# Designing a minibinder for an archaeal Hsp20 protein

The target is an archaeal member of the Hsp20/alpha crystallin family of small heat shock proteins.

Target sequence: MSTQYSIEDWESIVKHFKTLFDGMGEIDHTNKSIRFSSVKPDVMTSISINKNGSFDASMPLHGAEGIVDKVSFSKSNVIMTGQNLNYTYRIPPEILSKRISD

The site consists mainly of beta strands, with adjoining loops and a helix.

Starting binder, 67 residues: QNLPEPVRLRIPREYPGEIEIEARRDPRTGIITMRLRFYRLLPGKPRELVSEITIPLYEDQLDLIFQ

Structure prediction before any mutation:
């Protein structure tokens, strides 16, 4: 089950993002962006979404950036959709387990 | 014509994980959908899917890619 928002529904995106990533690492929220970053010793990863529709996802092995107009949240994924892309950021299981166990 | 400009991938030349590339043509439109799945290798465990991206290509761009 996933919940999809238009990027123009920025406040809903921010609220869902904070709820999804709560307890999993560092969340940095500014007027124009929101970012999750893992903390050591977890696998190093980050994902940021900007109010203007740009995103950046970083893994230790690769990164991706692009422009989207919709963001969908599940319990374990962030799915970003633009006119010319569909990108799925999958939360590493060791990070996801932090929310469930503690 | 060209691949979508707003997508940028940062992939090291020697990717230590696995990348699966699939391409499928929609017979109705002729548009090619290229899907890249990025996997992380875990010693002693099944590989872990970490991200996936899907990018449309126009049919005529296949000739440019396979040169």
């Amino acid at each position: 089950m996933s919940t999809q928002y238009s990027i123009e529904d920025w406040e809903s995106i921010v609220k869902h993002f904070k709820t999804l990533f709560d307890g999993m690492g560092e969340i940095d929220h500014t007027n124009k962006s929101i970012r999750f970053s893992s903390v050591k010793p977890d696998v190093m990863t980050s994902i940021s979404i900007n109010k203007n529709g740009s995103f950046d996802a970083s893994m230790p092995l690769h990164g991706a950036e692009g422009i989207v107009d919709k963001v969908s949240f599940s319990k374990s994924n962030v799915i970003m959709t633009g006119q010319n892309l569909n990108y799925t950021y999958r939360i590493p299981p060791e990070i996801l387990s932090k929310r469930i166990s503690d | 014509q060209n691949l979508p400009e707003p997508v940028r991938l940062r992939i090291p030349r020697e990717y230590p994980g696995e990348i699966e590339i699939e391409a499928r043509r929609d017979p109705r439109t002729g548009i090619i959908t290229m899907r890249l799945r990025f996997y992380r290798l875990l010693p002693g465990k099944p590989r872990e899917l970490v991200s996936e991206i899907t990018i449309p290509l126009y049919e005529d761009q296949l000739d440019l890619i396979f040169q």

Binder strand 1 pairs with target Gly63 and Glu65, while binder strand 4 runs along target Asn86 to Arg90. All structures and binding outcomes here come from computation, and none has been measured. Each step mutates the baseline, the best design so far. Residues belong to the binder unless marked as the target's.

1. Loop residue Tyr15 rests against target Leu61 and His62, and Phe38 in strand 3 meets the same histidine. What do Tyr15His and Phe38Asn do? Computed binding goes down sharply, and no reliable bound arrangement emerges. Smaller, more polar side chains probably cover this patch poorly, though neither mutation is tested alone.

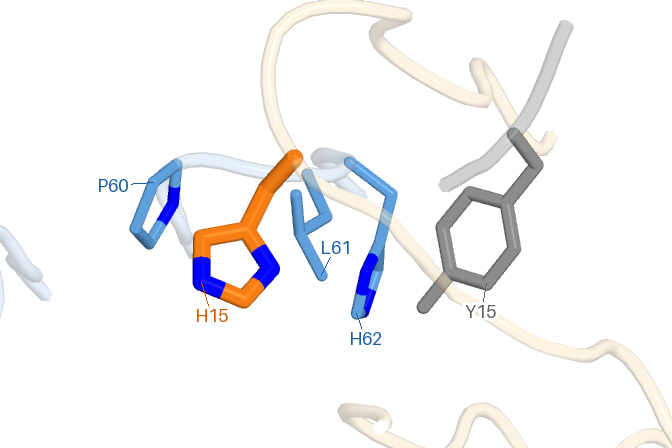
Tyr15His overlaid on the earlier pose, with the old side chain gray, the new one orange, and target Pro60, Leu61 and His62 blue. The close-ups each come from a single predicted structure, whose polar contacts are dashed; some don't hold up in repeat predictions, and the text doesn't count them.

2. Arg40 in strand 3 touches target Val43 and forms a salt bridge with target Glu94, while Pro56 in strand 4 contacts target Asn84. How do Arg40Tyr and Pro56Arg fare? The predicted effect is neutral, so the baseline stays. Tyr40 makes no lasting contact, but Arg56, which has the backbone NH that proline lacks, hydrogen-bonds to the backbone of target Asn84. Loss and gain may cancel.

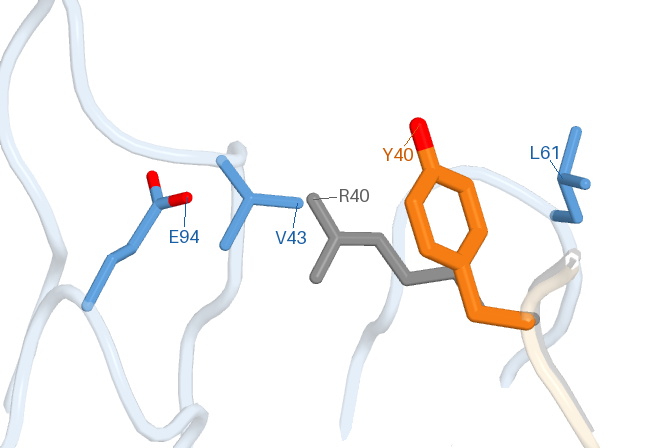
Arg40Tyr with target Val43, Leu61 and Glu94.

3. What follows from Val7Ala, in a loop touching target Leu85, and Val50Met, where strand 4 pairs with target Arg90? The modelled interface improves, and this becomes the baseline. Both contacts persist, and Met50 also reaches target Met59, Pro60, Leu61 and His62. Its long, flexible side chain plausibly suits this largely nonpolar patch, although Ala7 may contribute.

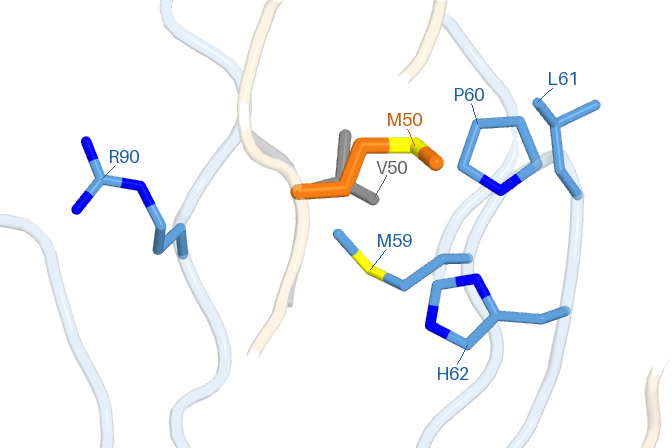
Val50Met with target Met59 to His62 and Arg90.

4. In the loops, Pro4 grazes target Asn84 and Tyr15 lies against target Leu61. What happens with Pro4Asn and Tyr15Pro? Computed binding goes down. Asn4 only brushes target Gln83 and Asn84, and Pro15 scarcely reaches target Leu61. Losing the aromatic cover over that leucine is a likely cost.

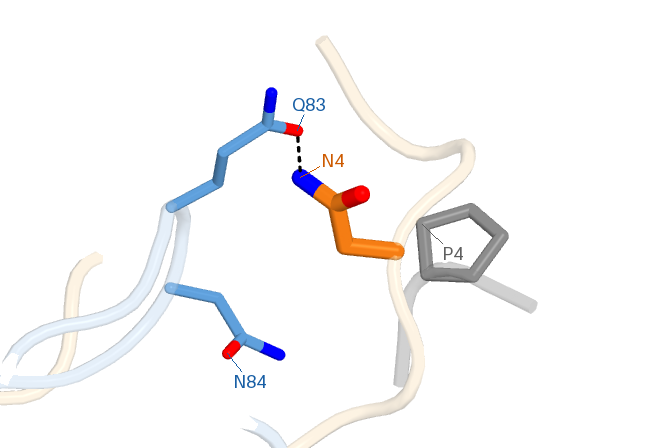
Pro4Asn with target Gln83 and Asn84.

5. Ser51 in strand 4 hydrogen-bonds to target His62 and touches target Tyr87. What if Ser51Ala joins Pro4Asn and Pro56Arg, both beside target Asn84? The predicted effect is positive, and all three are kept. Ala51 still meets target Tyr87, Asn4 has no stable contact, and Arg56 bonds to the backbone of target Asn84. Longer strand pairing may help, but the contributions cannot be separated.

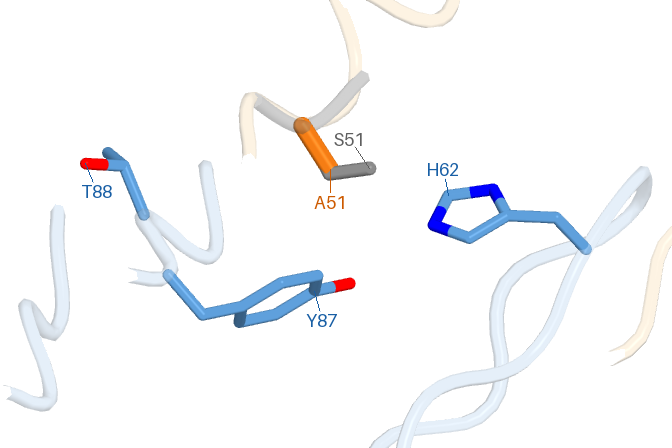
Ser51Ala with target His62, Tyr87 and Thr88.

6. Arg8 in strand 1 pairs with target Glu65, and Arg40 bridges to target Glu94. What comes of Arg8Asn and Arg40Gly? The modelled interface deteriorates greatly. Asn8 preserves the pairing, whereas Gly40 loses the salt bridge. Since Tyr40 also lost it with no net penalty, glycine may additionally loosen strand 3.

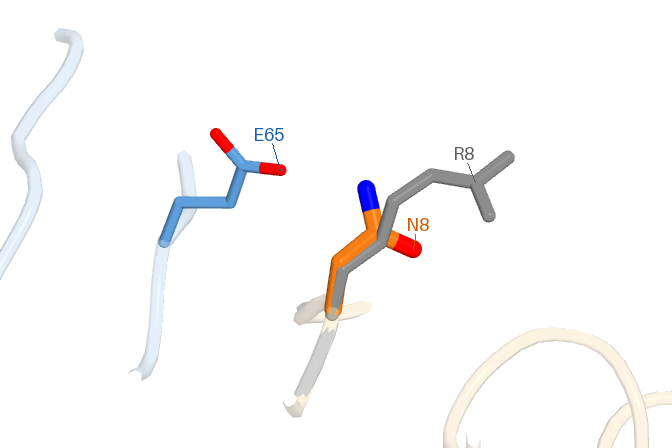
Arg8Asn with target Glu65.

7. Loop residues Glu5 and Ala7 touch target Ile67 and Leu85 respectively, and Met50 meets target Leu61. How does the design respond to Glu5Phe, Ala7Val and Met50Phe? Computed binding falls steeply. Phe5 leaves target Ile67, Val7 retains its contact, and Phe50 spans target Met59 to His62. The lost loop contact or an awkward fit of either rigid ring could be responsible.

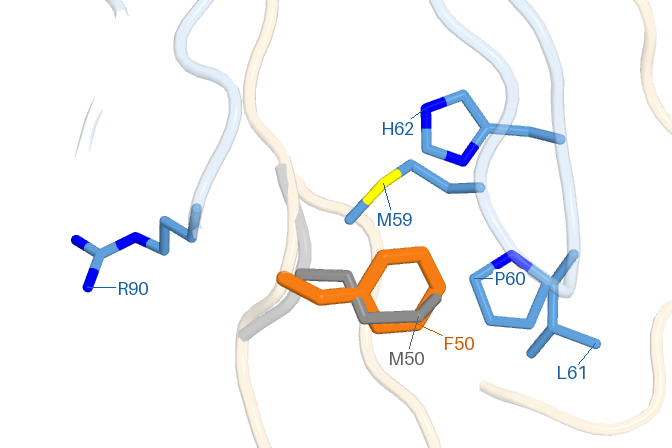
Met50Phe with target Met59 to His62 and Arg90.

8. Tyr15 and Met50 both contact target Leu61, while Glu48 in strand 4 touches target Pro93 near the like-charged target Glu94. What do Tyr15Lys, Glu48Arg and Met50Ile bring? The predicted effect is strongly negative, and the binder cannot be placed with confidence. Disturbed packing around the leucine may outweigh any relief of charge repulsion.

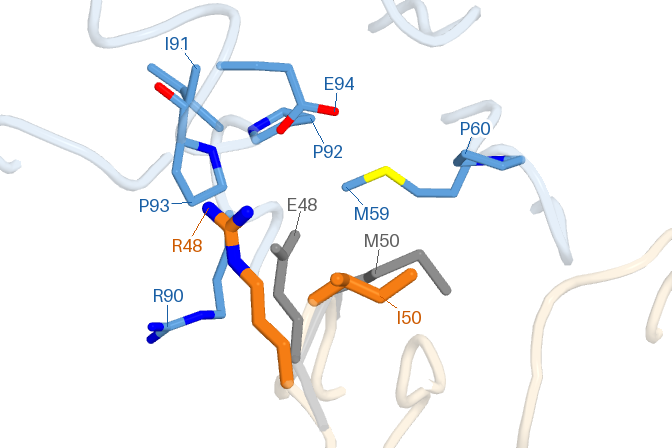
Met50Ile and Glu48Arg overlaid on the earlier pose, with target Met59, Pro60 and Arg90 to Glu94.

9. With Glu5 against target Ile67 and Arg8 paired to target Glu65, what do Glu5Ser and Arg8Asn change? Computed binding stays about level, and neither is kept. Ser5 loses its contact, while Asn8 retains the backbone bond, which needs no particular side chain. This points to Arg40Gly as the likelier cause in step 6.

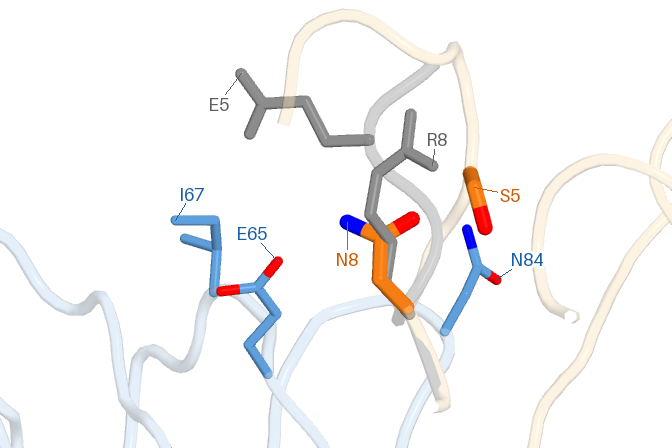
Arg8Asn and Glu5Ser with target Glu65, Ile67 and Asn84.

10. Glu5 touches target Ile67, and its loop neighbour Pro6 has no regular partner. What results from Glu5Phe and Pro6Arg? The modelled interface deteriorates markedly. Phe5 settles on target Ala64 and Leu85, Arg6 forms a backbone bond and salt bridge with target Glu65, and Arg8 moves to target Gly63. The strand pairing has slipped, apparently into a less favorable register.

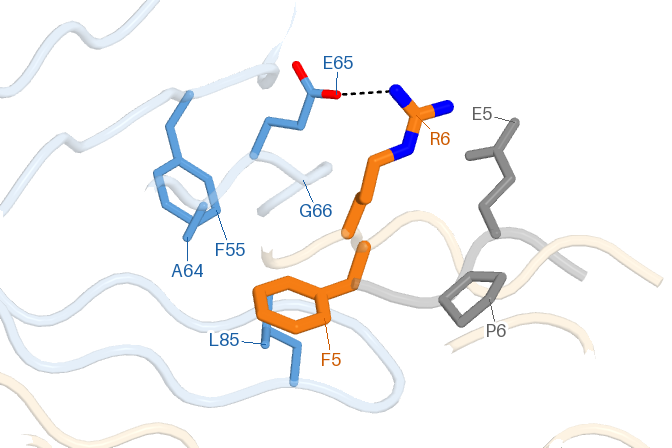
Glu5Phe and Pro6Arg, with the old binder overlaid on the new pose, near target Ala64, Glu65 and Leu85.

11. In strand 4, Glu48 sits by target Pro93 and Glu94, and Leu49 leans on target Arg90. Do Glu48Asp and Leu49Met matter? The predicted effect is negligible, leaving the baseline unchanged. Asp48 gains a salt bridge to target Arg90, while Met49 keeps a backbone hydrogen bond to it but loses the packing, perhaps an even trade.

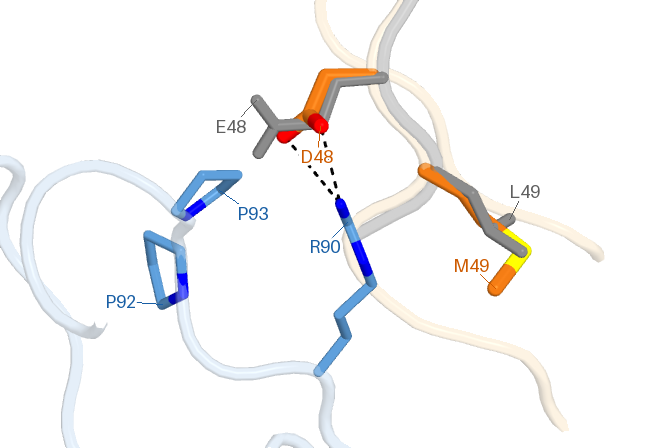
Glu48Asp and Leu49Met with target Arg90, Pro92 and Pro93.

12. Arg10 in strand 1 forms salt bridges with target Asp56 and Glu65 and hydrogen bonds with target Ala57 and Gly63; Ala51 faces target Tyr87. What about Arg10Leu with Ala51Ile? Computed binding drops heavily, leaving no dependable pose. Leucine cannot replace arginine's polar side-chain contacts, and isoleucine may crowd the tyrosine.

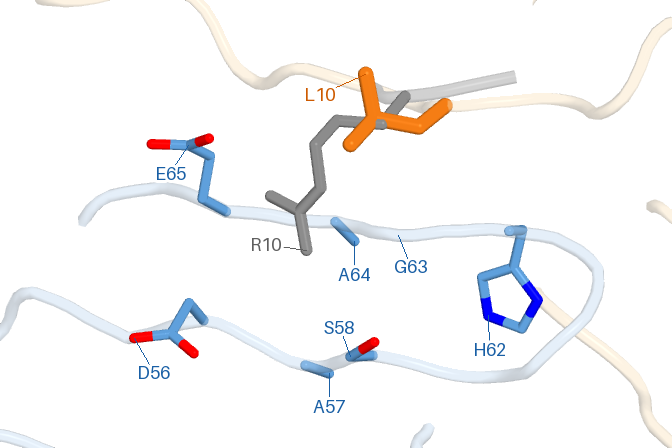
Arg10Leu with target Asp56, Ala57, Gly63 and Glu65.

13. Pro6 lacks a stable contact, and Ile53 in strand 4 rests on target Tyr87. Where do Pro6Thr and Ile53Leu lead? Computed binding goes up, giving a new baseline. Thr6 meets target Ile67, Leu53 stays on the tyrosine, and Asn4 and Arg56 gain hydrogen bonds to target Asn84. Removing proline may let the loop settle, though leucine could also fit better.

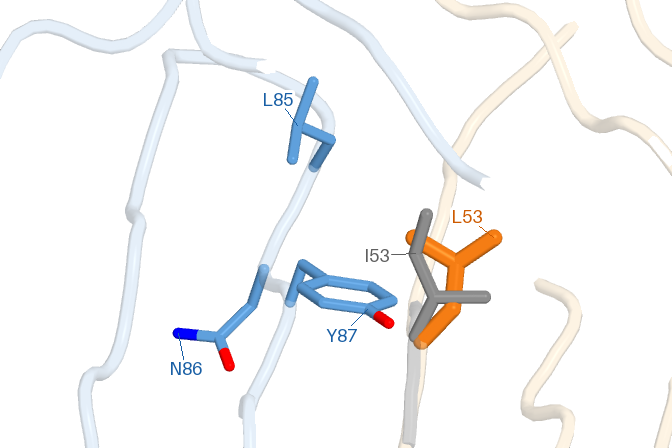
Ile53Leu with target Leu85, Asn86 and Tyr87.

14. Neither Glu18 in strand 2 nor loop residue Leu42 steadily touches the target. What is the effect of Glu18Leu and Leu42Arg? The modelled interface deteriorates severely. Both positions remain out of contact, yet Asn4 and Thr6 lose their partners. Direct contacts do not explain this result.

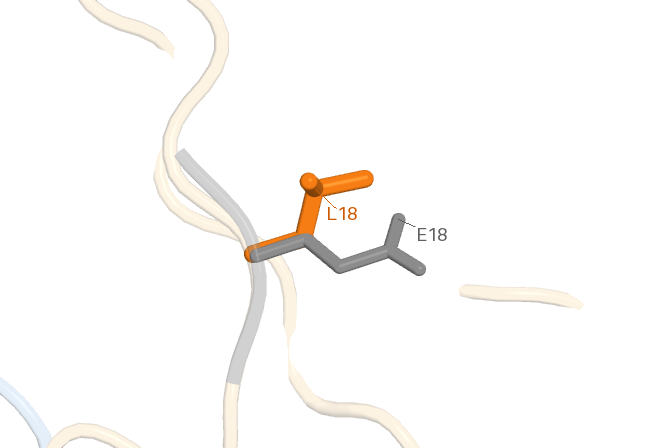
Glu18Leu, with no target residue near enough to draw.

15. Loop residue Glu14 and helix residue Asp63 also lack regular target partners. How do Glu14Asn and Asp63Pro turn out? The predicted effect is negative. Neither gains a contact, and Asn4 releases target Asn84. The cause is unclear, though proline may disturb the helix.

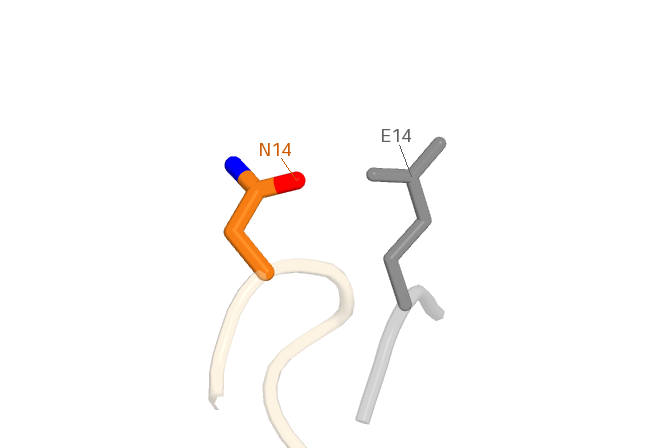
Glu14Asn, with the old binder overlaid on the new pose and no target residue close enough to show.

16. Tyr15 covers target Leu61, while Glu18 and Glu20 in strand 2 lie outside the interface. What happens with Tyr15Pro, Glu18Leu and Glu20Arg? Computed binding goes far down. Pro15 still touches the leucine, but Asn4 and Thr6 disengage. Step 14 showed the same losses, hinting at an indirect effect of the shared Glu18Leu.

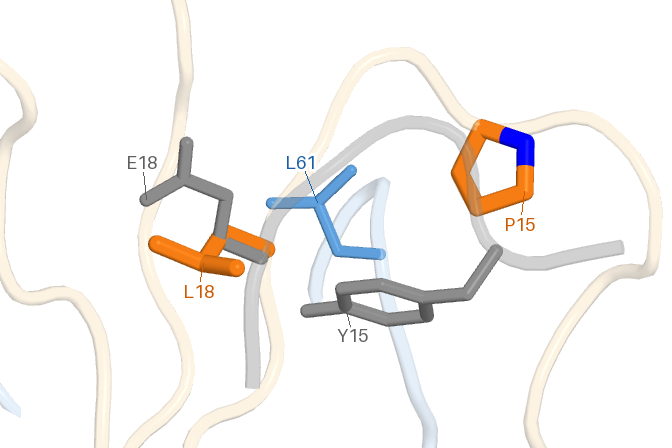
Tyr15Pro and Glu18Leu with target Leu61, the old binder overlaid on the new pose.

17. Tyr39 in strand 3 skims target Leu61, and Leu53 contacts target Tyr87. What do Tyr39Arg and Leu53Phe produce? The modelled interface deteriorates. Arg39 remains peripheral, Phe53 touches target Leu85 as well as Tyr87, and Met50 loses target Pro60. The larger ring may nudge strand 4, but Arg39 could share responsibility.

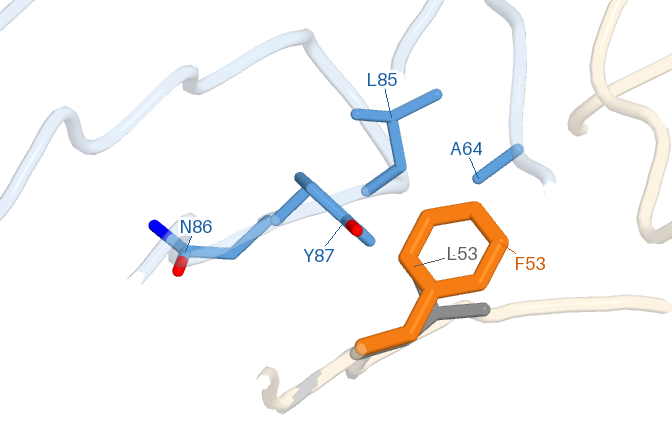
Leu53Phe with target Ala64 and Leu85 to Tyr87.

18. Asn4 and Arg56 hydrogen-bond to target Asn84, while Ala7 brushes target Glu65, Gly66 and Leu85. What if Asn4Pro, Ala7Val and Arg56Pro restore the starting residues? The predicted effect is large and negative. Val7 packs against target Leu85, but neither proline hydrogen-bonds to target Asn84, suggesting that those bonds matter.

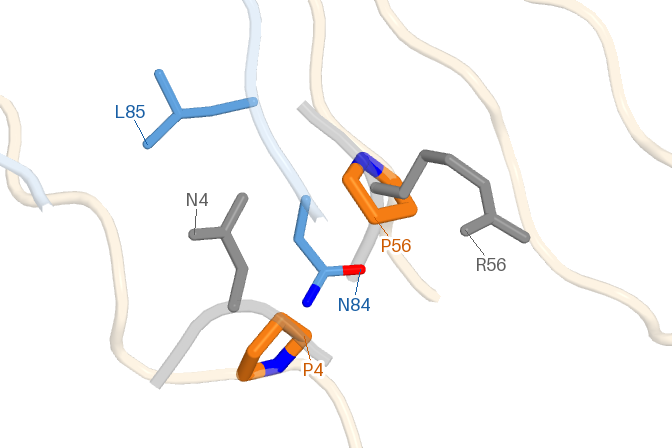
Arg56Pro and Asn4Pro with target Asn84 and Leu85.

19. Asn4, Thr6 and Glu48 contact target Asn84, Ile67 and Pro93 respectively. How do Asn4Pro, Thr6Arg and Glu48Ser fare? Computed binding goes down substantially. Pro4 and Arg6 make only glancing contacts, and Ser48 has no stable partner. Weaker attachment at several points probably adds up.

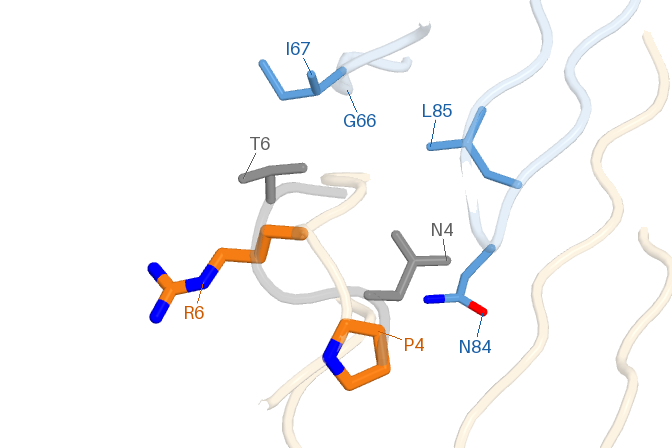
Thr6Arg and Asn4Pro with target Gly66, Ile67, Asn84 and Leu85.

The best design comes from step 13 and carries Pro4Asn, Pro6Thr, Val7Ala, Val50Met, Ser51Ala, Ile53Leu and Pro56Arg. Its computed binding is far above that of the starting design, and its interface is predicted with confidence.

Final sequence: QNLNETARLRIPREYPGEIEIEARRDPRTGIITMRLRFYRLLPGKPRELMAELTIRLYEDQLDLIFQ

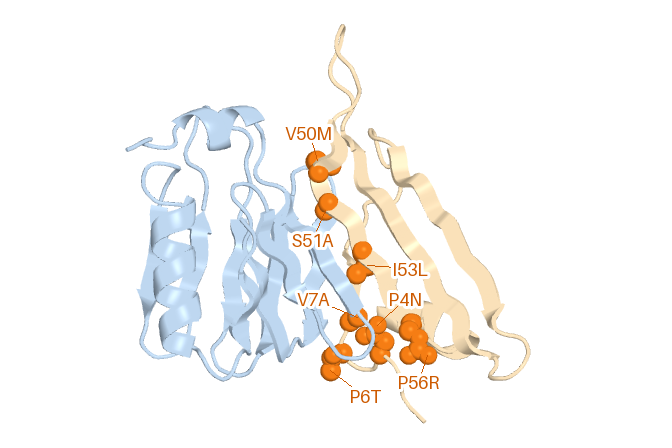
The final complex, with the target pale blue, the binder pale orange and side chains that differ from the start as orange spheres.

The predictions favor a binder that pairs with two target strands: Arg8 and Arg10 along target Glu65 and Gly63, and Met50, Glu52, Thr54 and Arg56 along target Arg90, Thr88, Asn86 and Asn84. Side-chain preferences are inferences, because the mutations came in groups. The favored pattern has arginine at 10 for target Asp56, aromatic rings at 15 and 38 for target Leu61 and His62, and flexible, nonpolar methionine at 50 for target Met59 to Leu61. Small Ala51 and aliphatic Leu53 meet target Tyr87, Thr6 rests on target Ile67, and positions 4 and 56 supply hydrogen bonds to target Asn84.

The predictions argue against proline at 4 and 56, glycine at 40, phenylalanine at 5 and arginine at 6. They also suggest caution with larger rings at 50 and 53, and with changes outside the interface, such as Glu18Leu or a proline in the helix.